# Designing an antibody Fv against an alphaproteobacterial transcriptional regulator

The target was a transcriptional regulator from Alphaproteobacteria, possibly a single domain of it: MEISRSQCPIATSLETIGDRWTLVLVRDLLAGKRKYSDFLDSPERITTSTLADRLNRMEQAGLVRKRAYQERPKRFEYTLTEKGEALLPTLQEICRWANHYMPETWKPPDWFMTRKPA

The starting Fv, numbered sequentially along each chain, was: VH: EVQLLESGPELVRLGASVKVSCKASGYTLKNAANYWVKQSHGKSLEWIGYITPYDGRTSYNQKFKGKATLTVDKSSSTAFMHLNSLTSEDSAVYYCARLYREPDTDRIIFYWGQGTSVTVSS VL: DIVMTQAAPSVPVTPGESVSISCRSSKSFSDIFYGNPIYWFLQRPGQSPQLLIYRLSERSSGVPDRFSGSGSGTAFTLRISKVEAEDVGVYYCMQYLQLPRTFGGGTKLDVK

Co-folded model of the target and the binder:
Amino acid sequence: MEISRSQCPIATSLETIGDRWTLVLVRDLLAGKRKYSDFLDSPERITTSTLADRLNRMEQAGLVRKRAYQERPKRFEYTLTEKGEALLPTLQEICRWANHYMPETWKPPDWFMTRKPA
Amino acid sequence: EVQLLESGPELVRLGASVKVSCKASGYTLKNAANYWVKQSHGKSLEWIGYITPYDGRTSYNQKFKGKATLTVDKSSSTAFMHLNSLTSEDSAVYYCARLYREPDTDRIIFYWGQGTSVTVSS
Amino acid sequence: DIVMTQAAPSVPVTPGESVSISCRSSKSFSDIFYGNPIYWFLQRPGQSPQLLIYRLSERSSGVPDRFSGSGSGTAFTLRISKVEAEDVGVYYCMQYLQLPRTFGGGTKLDVK
């Protein structure tokens, strides 16, 4: 993982979460998705190759952990770490900003917007 | 009063083009995404696509890529749909619509234009 | 694309009675994050569509409480209690989850 371009916390965070997919996958994980097929079913239509790459990057960044639940063929479930779950308030604020300025965006469910950080 | 006013009926010849306009009155719709919907006579509604006036981004139903081009003029709060290479299959009523989310209640309102009849003649 | 199917092209009803209009989707909407993205529109004769119900069961502004939506998975219902003469028209379901947005084929409410 590359060192950030500066010590700015915004710039540094973007090296980990600044792509089109990482925060979408955090959203899905917060919603209870765990398995590869669950993530592929999301409406953004992530490809298999992108999903594999992003989950690996997220694991290396300490956002998720994986656990094998089947060995032949080997398959994994994913869960958020404490570090990954700490992104919840960030996602909630992104949703508030987006819903205000881009009214065509969905309103997130009440359980998501009222959920408290652990 | 909030309204979407579309341009009037069009009678156009086979192979020609037409440009339908949709003007939003009222400040509340100025930045709302503008949807376009086709309704052939006696048939269901088909979503064509939308354009976001705040950044000009578009999303098209794949069925209408190459057929429809969506643009916006921010200064006049007017969205446009250009249909090219018209065939008889393009004869329909075309609606514009804008989704509005009330800031205080989060209720959704869908404002619709009155529809623009396009008739393609041979 | 998600296909929305309204199997009944029309439903006859007598004023004062209740009626249900069915809609089915080709994809299950059981994702707990997005809510249920089913919208219902009414198009009265000679008029533009108007939104009745959004997010499965939420009524749009000014819509009477005799209109209600329900359903889960792939099966959805718009119920109209105590039908009035003004309720005549074609009712469309729509999914607002995935691009492109897609409508059902419509169900005409034939008020006798």

All structures and binding effects described here were predicted by computation rather than measured.

## Step 1: Light-chain Y34Q

Light-chain Y34Q, in CDR-L1, left predicted binding unchanged. Tyrosine had rested against target Pro43 and Trp106, whereas glutamine kept only Trp106. The aromatic ring appeared dispensable, and the starting design remained the template.

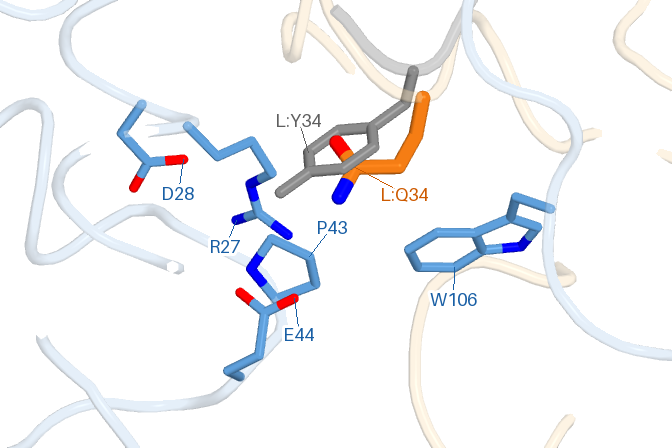
Light-chain Y34Q near target Pro43 and Trp106, with the old side chain gray, the new one orange and target residues blue. Throughout, dashed lines are the polar contacts of just the one model drawn; a bond that most other predictions lack is treated as absent in the text.

## Step 2: Light-chain I32P

With light-chain I32P, predicted binding improved. This CDR-L1 isoleucine had only grazed target Ala31, Pro109 and Trp111. Proline settled against Ala31 and Lys33, and light-chain Lys27 gained a salt bridge to target Asp41. Proline restricts the backbone, so it may have held the loop in a better-fitting shape. The change entered the template.

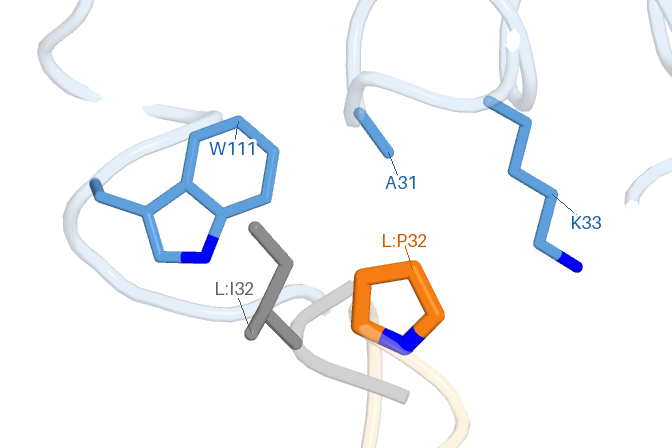
Light-chain I32P beside target Ala31, Lys33 and Trp111.

## Step 3: Heavy-chain P103T

Heavy-chain P103T was predicted to be harmless. Although it lay in CDR-H3, neither proline nor threonine made lasting contact with the target, which probably explained the indifference. The template kept proline.

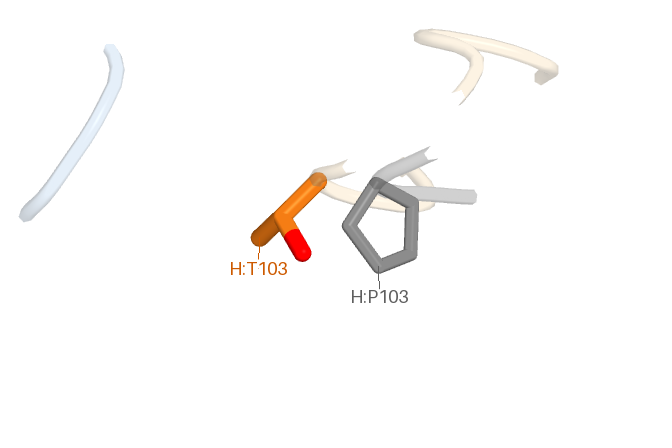
Heavy-chain P103T, with no target residue near enough to be drawn.

## Step 4: Heavy-chain T52H/R101H and light-chain F33L

Heavy-chain T52H/R101H with light-chain F33L was predicted to weaken binding greatly. In the template, heavy-chain Thr52 had brushed target Glu104, and heavy-chain Arg101 had hydrogen-bonded to the backbone of target Pro103 and Thr105. Light-chain Phe33 had nestled among target Arg27, Ala31, Pro108, Pro109 and Phe112.

The variant could not be placed reliably on the target, so its contacts were unknown. Shrinking the phenylalanine or losing the arginine could each have been costly, but no single change could be blamed. All were discarded.

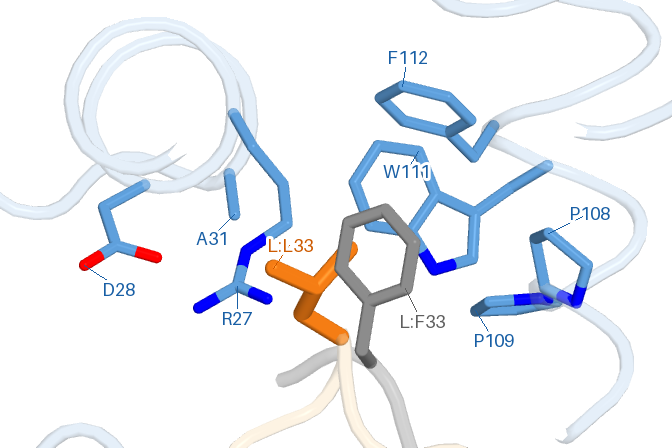
Light-chain F33L amid target Arg27, Ala31, Pro108, Pro109 and Phe112.

## Step 5: Heavy-chain A32G/Y54K and light-chain Y34M

Predicted binding was unchanged by heavy-chain A32G/Y54K with light-chain Y34M. Heavy-chain Gly32 skimmed target Pro103 as alanine had, and light-chain Met34 preserved the contact with Trp106. Heavy-chain Lys54 only grazed target Tyr101, giving up tyrosine's contact with Met102 and hydrogen bond to Glu104. Heavy-chain Ala33 also left Glu104.

Meanwhile, heavy-chain Arg57 reached target Met102, and light-chain Gln98 hydrogen-bonded to Arg45 and the Pro43 backbone. Gains may have offset losses, and the template stood.

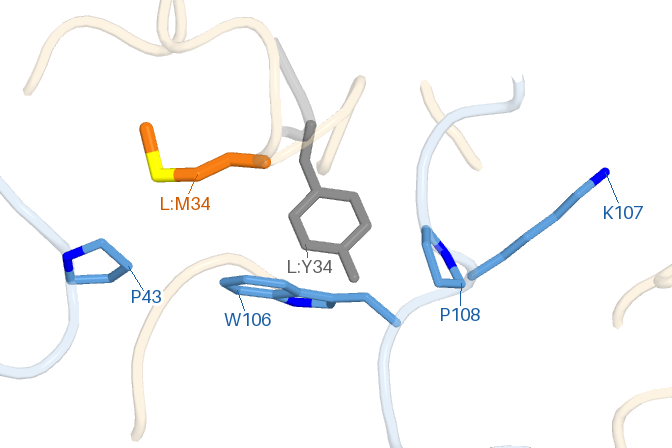
Light-chain Y34M near target Pro43 and Trp106.

## Step 6: Heavy-chain L99F

Heavy-chain L99F, in CDR-H3, was predicted to strengthen binding. Leucine had hardly reached target Pro103, while the larger phenylalanine lay against Glu104. Heavy-chain Tyr100 also gained contact with target Pro103, and heavy-chain Arg101 with target Asn99. The ring plausibly filled spare room and seated its neighbors more closely. It was carried forward.

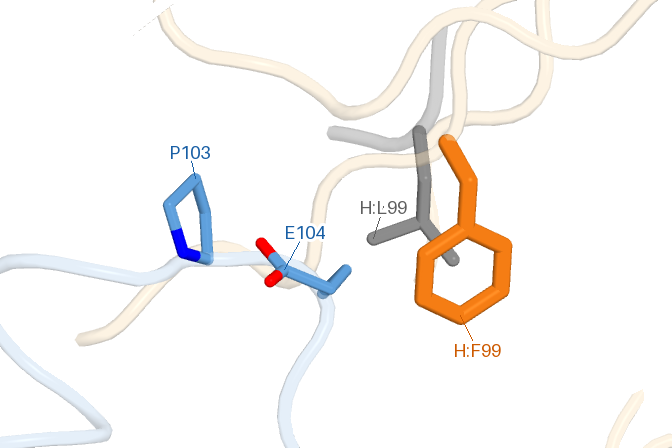
Heavy-chain L99F beside target Pro103 and Glu104.

## Step 7: Heavy-chain Y54N

The predicted effect of heavy-chain Y54N was neutral. This CDR-H2 tyrosine had touched target Met102 and hydrogen-bonded to Glu104, whereas asparagine merely brushed Tyr101. Heavy-chain Arg57 again took over Met102. Light-chain Asp1 gained a salt bridge to target Arg45, and light-chain Pro32 a backbone hydrogen bond to Trp111. Even a well-connected residue could apparently be replaced when others compensated. Tyrosine stayed in the template.

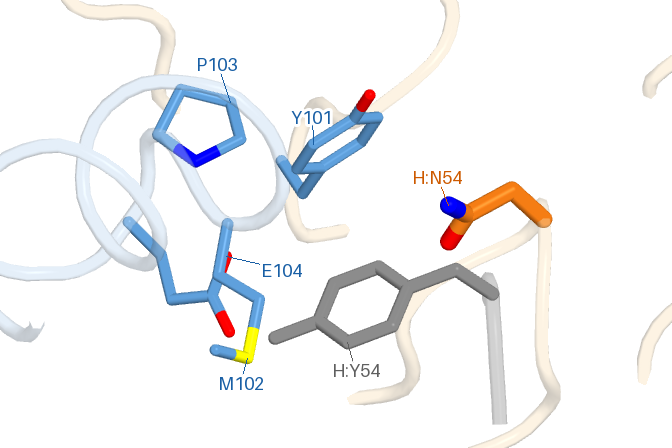
Heavy-chain Y54N near target Tyr101, Met102 and Glu104.

## Step 8: Light-chain L97R

The light-chain L97R variant was predicted to bind more weakly. In CDR-L3, leucine had contacted both target Pro43 and Trp106. Arginine retained only Pro43, although light-chain Phe33 gained contact with Ala31. A compact, nonpolar side chain probably suited these two rings better than a long, charged one, and leucine was retained.

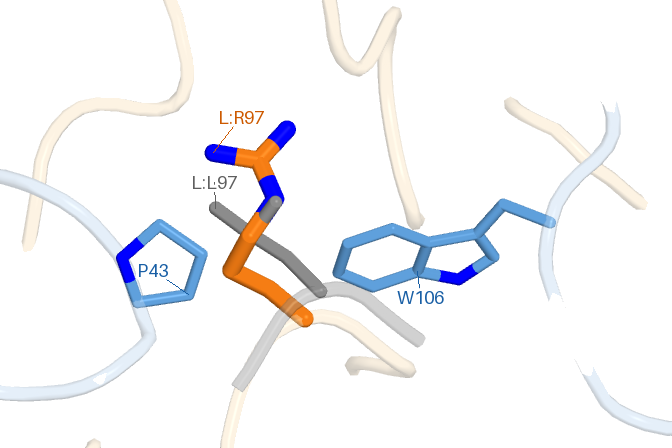
Light-chain L97R beside target Pro43 and Trp106.

## Step 9: Heavy-chain R101E

Heavy-chain R101E reduced predicted binding. Glutamate preserved the backbone-to-backbone hydrogen bond with target Pro103 but lost arginine's contact with Asn99. It instead met target Lys107 and hydrogen-bonded to its backbone, while heavy-chain Asp106 lost contact with that lysine. Placing an acid near a lysine may simply have traded one partner for another. The change was rejected.

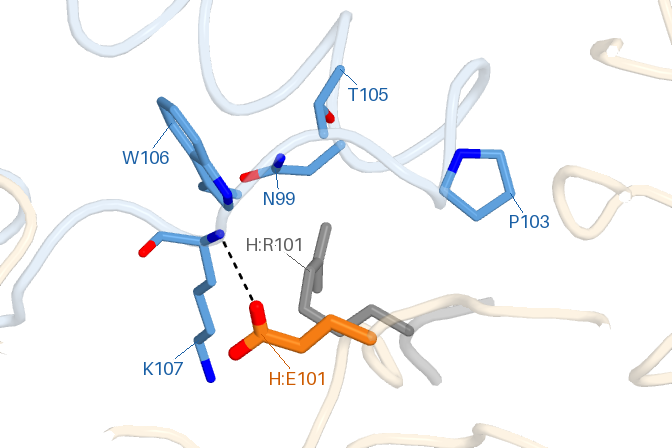
Heavy-chain R101E among target Asn99, Pro103 and Lys107.

## Step 10: Heavy-chain R101T

Heavy-chain R101T was predicted to be harmful. Threonine also kept the backbone bond to target Pro103 and lost Asn99, while light-chain Leu97 slipped off Trp106. Because both an acidic and a neutral replacement fell short, arginine's reach, perhaps with its charge, seemed to matter. The template kept it.

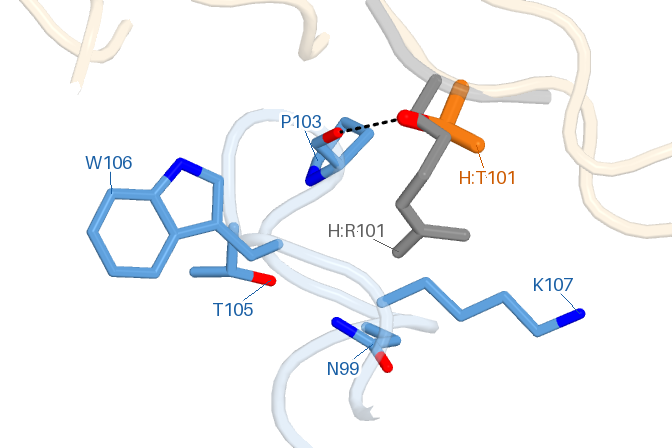
Heavy-chain R101T near target Asn99, Pro103 and Thr105.

## Step 11: Light-chain P37N

Light-chain P37N had a positive predicted effect. Proline had made no persistent target contact, but asparagine reached Trp106. Light-chain Phe33 joined it there, and light-chain Pro32 gained contact and a backbone hydrogen bond with target Trp111. An amide can lie against an aromatic ring, and removing this proline may also have let CDR-L1 adjust. This design became the template.

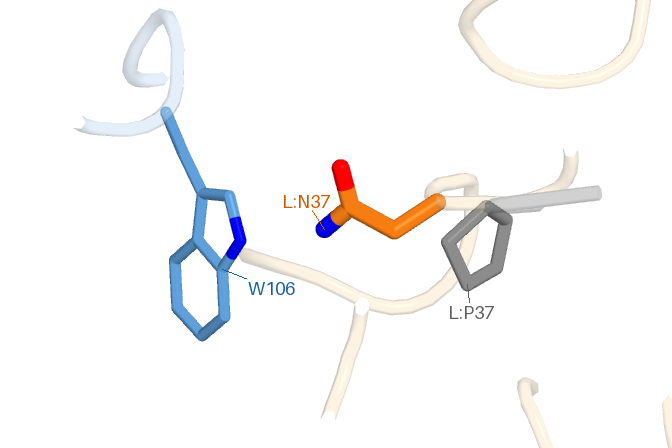
Light-chain P37N beside target Trp106.

## Step 12: Heavy-chain Y100F and light-chain Y34G/N37Q

Combining heavy-chain Y100F with light-chain Y34G/N37Q improved predicted binding. Heavy-chain Phe100 held target Pro103 without tyrosine's hydroxyl, and light-chain Gln37 stayed against Trp106. Light-chain Tyr34 had contacted target Arg27, Pro43 and Trp106 and hydrogen-bonded to Lys33, yet glycine only skimmed Trp106.

Light-chain Asp31 now reached target Pro43, while light-chain Pro32 exchanged its Trp111 contacts for Lys33. Glycine may have allowed the loop to resettle, but the contacts did not clearly explain the gain, and no change was isolated. All three joined the template.

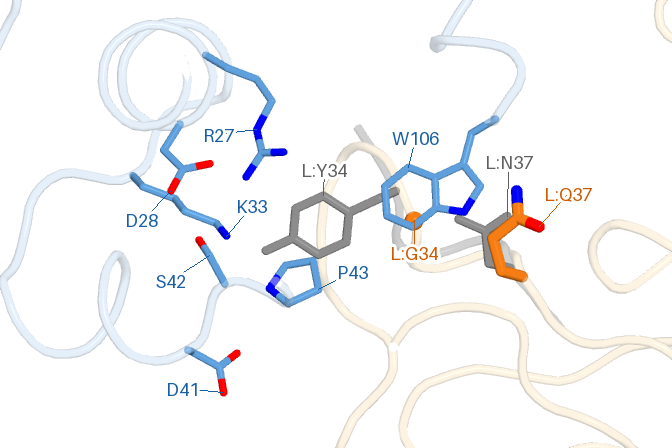
Light-chain Y34G/N37Q near target Arg27, Lys33, Pro43 and Trp106.

## Step 13: Heavy-chain R57Y and light-chain Y96I/Q98N

Predicted binding was sharply reduced by heavy-chain R57Y with light-chain Y96I/Q98N. Heavy-chain Tyr57 lost arginine's salt bridge to target Glu104. Light-chain Ile96 still held Trp106 but lacked tyrosine's hydrogen bond to the Glu104 backbone. Light-chain Asn98 hydrogen-bonded to target Arg45 and the Pro43 backbone, where glutamine had simply rested.

Heavy-chain Tyr54 also lost target Met102 and Glu104. New hydrogen bonds from heavy-chain Tyr35 to Glu104 and heavy-chain Asn31 to the target His100 backbone did not make up the difference. Disruption around Glu104 was a plausible cause, though the changes could not be separated. None was kept.

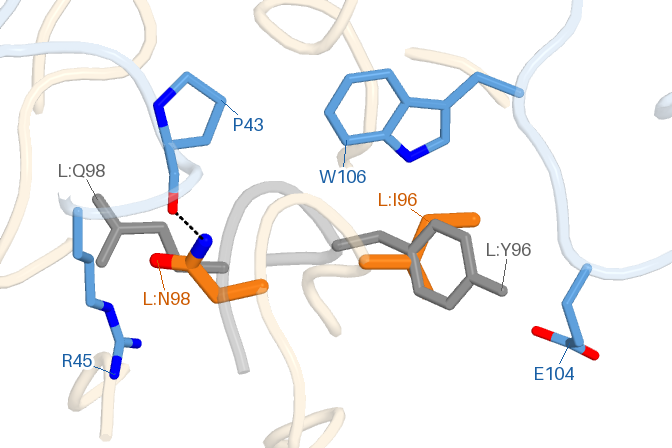
Light-chain Y96I/Q98N near target Pro43, Arg45, Glu104 and Trp106.

## Step 14: Heavy-chain F100K and light-chain P32L/R55Q

Heavy-chain F100K with light-chain P32L/R55Q was predicted to weaken binding. Heavy-chain Lys100 only brushed target Pro103, although heavy-chain Phe99 gained contact there. Light-chain Leu32 kept target Ala31, lost Lys33 and formed a backbone hydrogen bond to Trp111. Light-chain Gln55 preserved the Lys107 contact and added a bond to its backbone.

Heavy-chain Tyr54 again lost target Met102 and Glu104. Removing either the aromatic ring or the proline could have contributed, and the template stayed as it was.

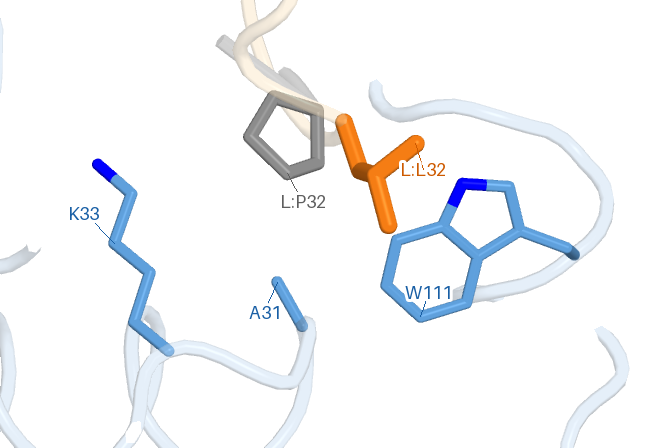
Light-chain P32L beside target Ala31, Lys33 and Trp111.

## Step 15: Heavy-chain F99R

The predicted effect of heavy-chain F99R was negative. Arginine gave up phenylalanine's contact with target Glu104, formed no salt bridge to it, and hydrogen-bonded to the Pro103 backbone. Heavy-chain Arg101 lost its own bond there. Heavy-chain Asp106 gained a salt bridge to target Lys107, and light-chain Gln98 a bond to the Pro43 backbone, but these did not suffice. Having outperformed both leucine and arginine, the flat ring seemed the better fit and was retained.

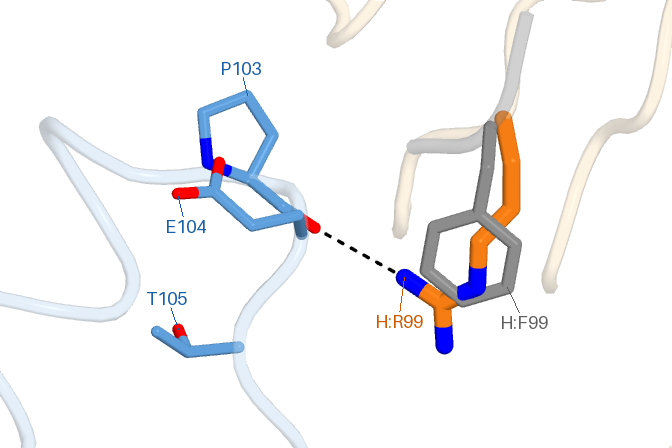
Heavy-chain F99R near target Pro103, Glu104 and Thr105.

## What the predictions favored

The best design came from step 12 and carried heavy-chain L99F/Y100F and light-chain I32P/Y34G/P37Q. It was predicted to bind far more tightly than the starting Fv, with a confidently modelled interface.

Its sequence was: VH: EVQLLESGPELVRLGASVKVSCKASGYTLKNAANYWVKQSHGKSLEWIGYITPYDGRTSYNQKFKGKATLTVDKSSSTAFMHLNSLTSEDSAVYYCARFFREPDTDRIIFYWGQGTSVTVSS VL: DIVMTQAAPSVPVTPGESVSISCRSSKSFSDPFGGNQIYWFLQRPGQSPQLLIYRLSERSSGVPDRFSGSGSGTAFTLRISKVEAEDVGVYYCMQYLQLPRTFGGGTKLDVK

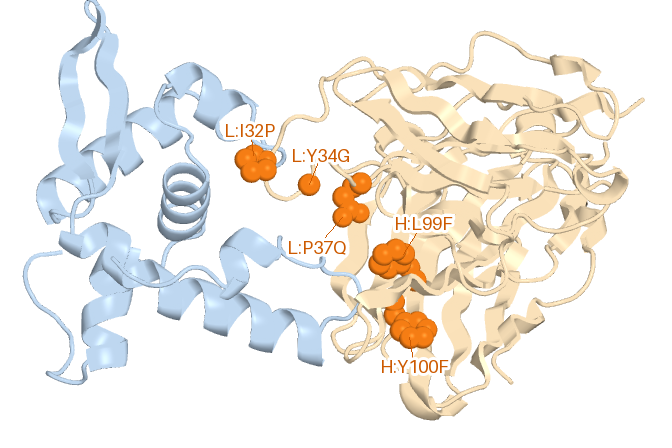
The final complex, with the target pale blue, the binder pale orange and side chains differing from the start as orange spheres.

The target's loop from Met102 to Pro109 carried much of the interface. Against it, the predictions favored aromatic rings at heavy-chain 99 and 100 and arginine at heavy-chain 101. Heavy-chain Arg57 and light-chain Tyr96 supplied polar partners for target Glu104, though neither was tested alone.

Around target Trp106, the predictions favored nonpolar leucine at light-chain 97 and an amide side chain at light-chain 37. Proline suited light-chain 32, beside target Ala31 and Lys33, while light-chain Phe33 covered a largely nonpolar patch including Pro108, Pro109, Trp111 and Phe112. Light-chain 34 and heavy-chain 54 and 103 tolerated substitution.

The predictions argued against arginine at light-chain 97 or heavy-chain 99, shorter replacements for heavy-chain Arg101, and stripping several partners from target Glu104 at once.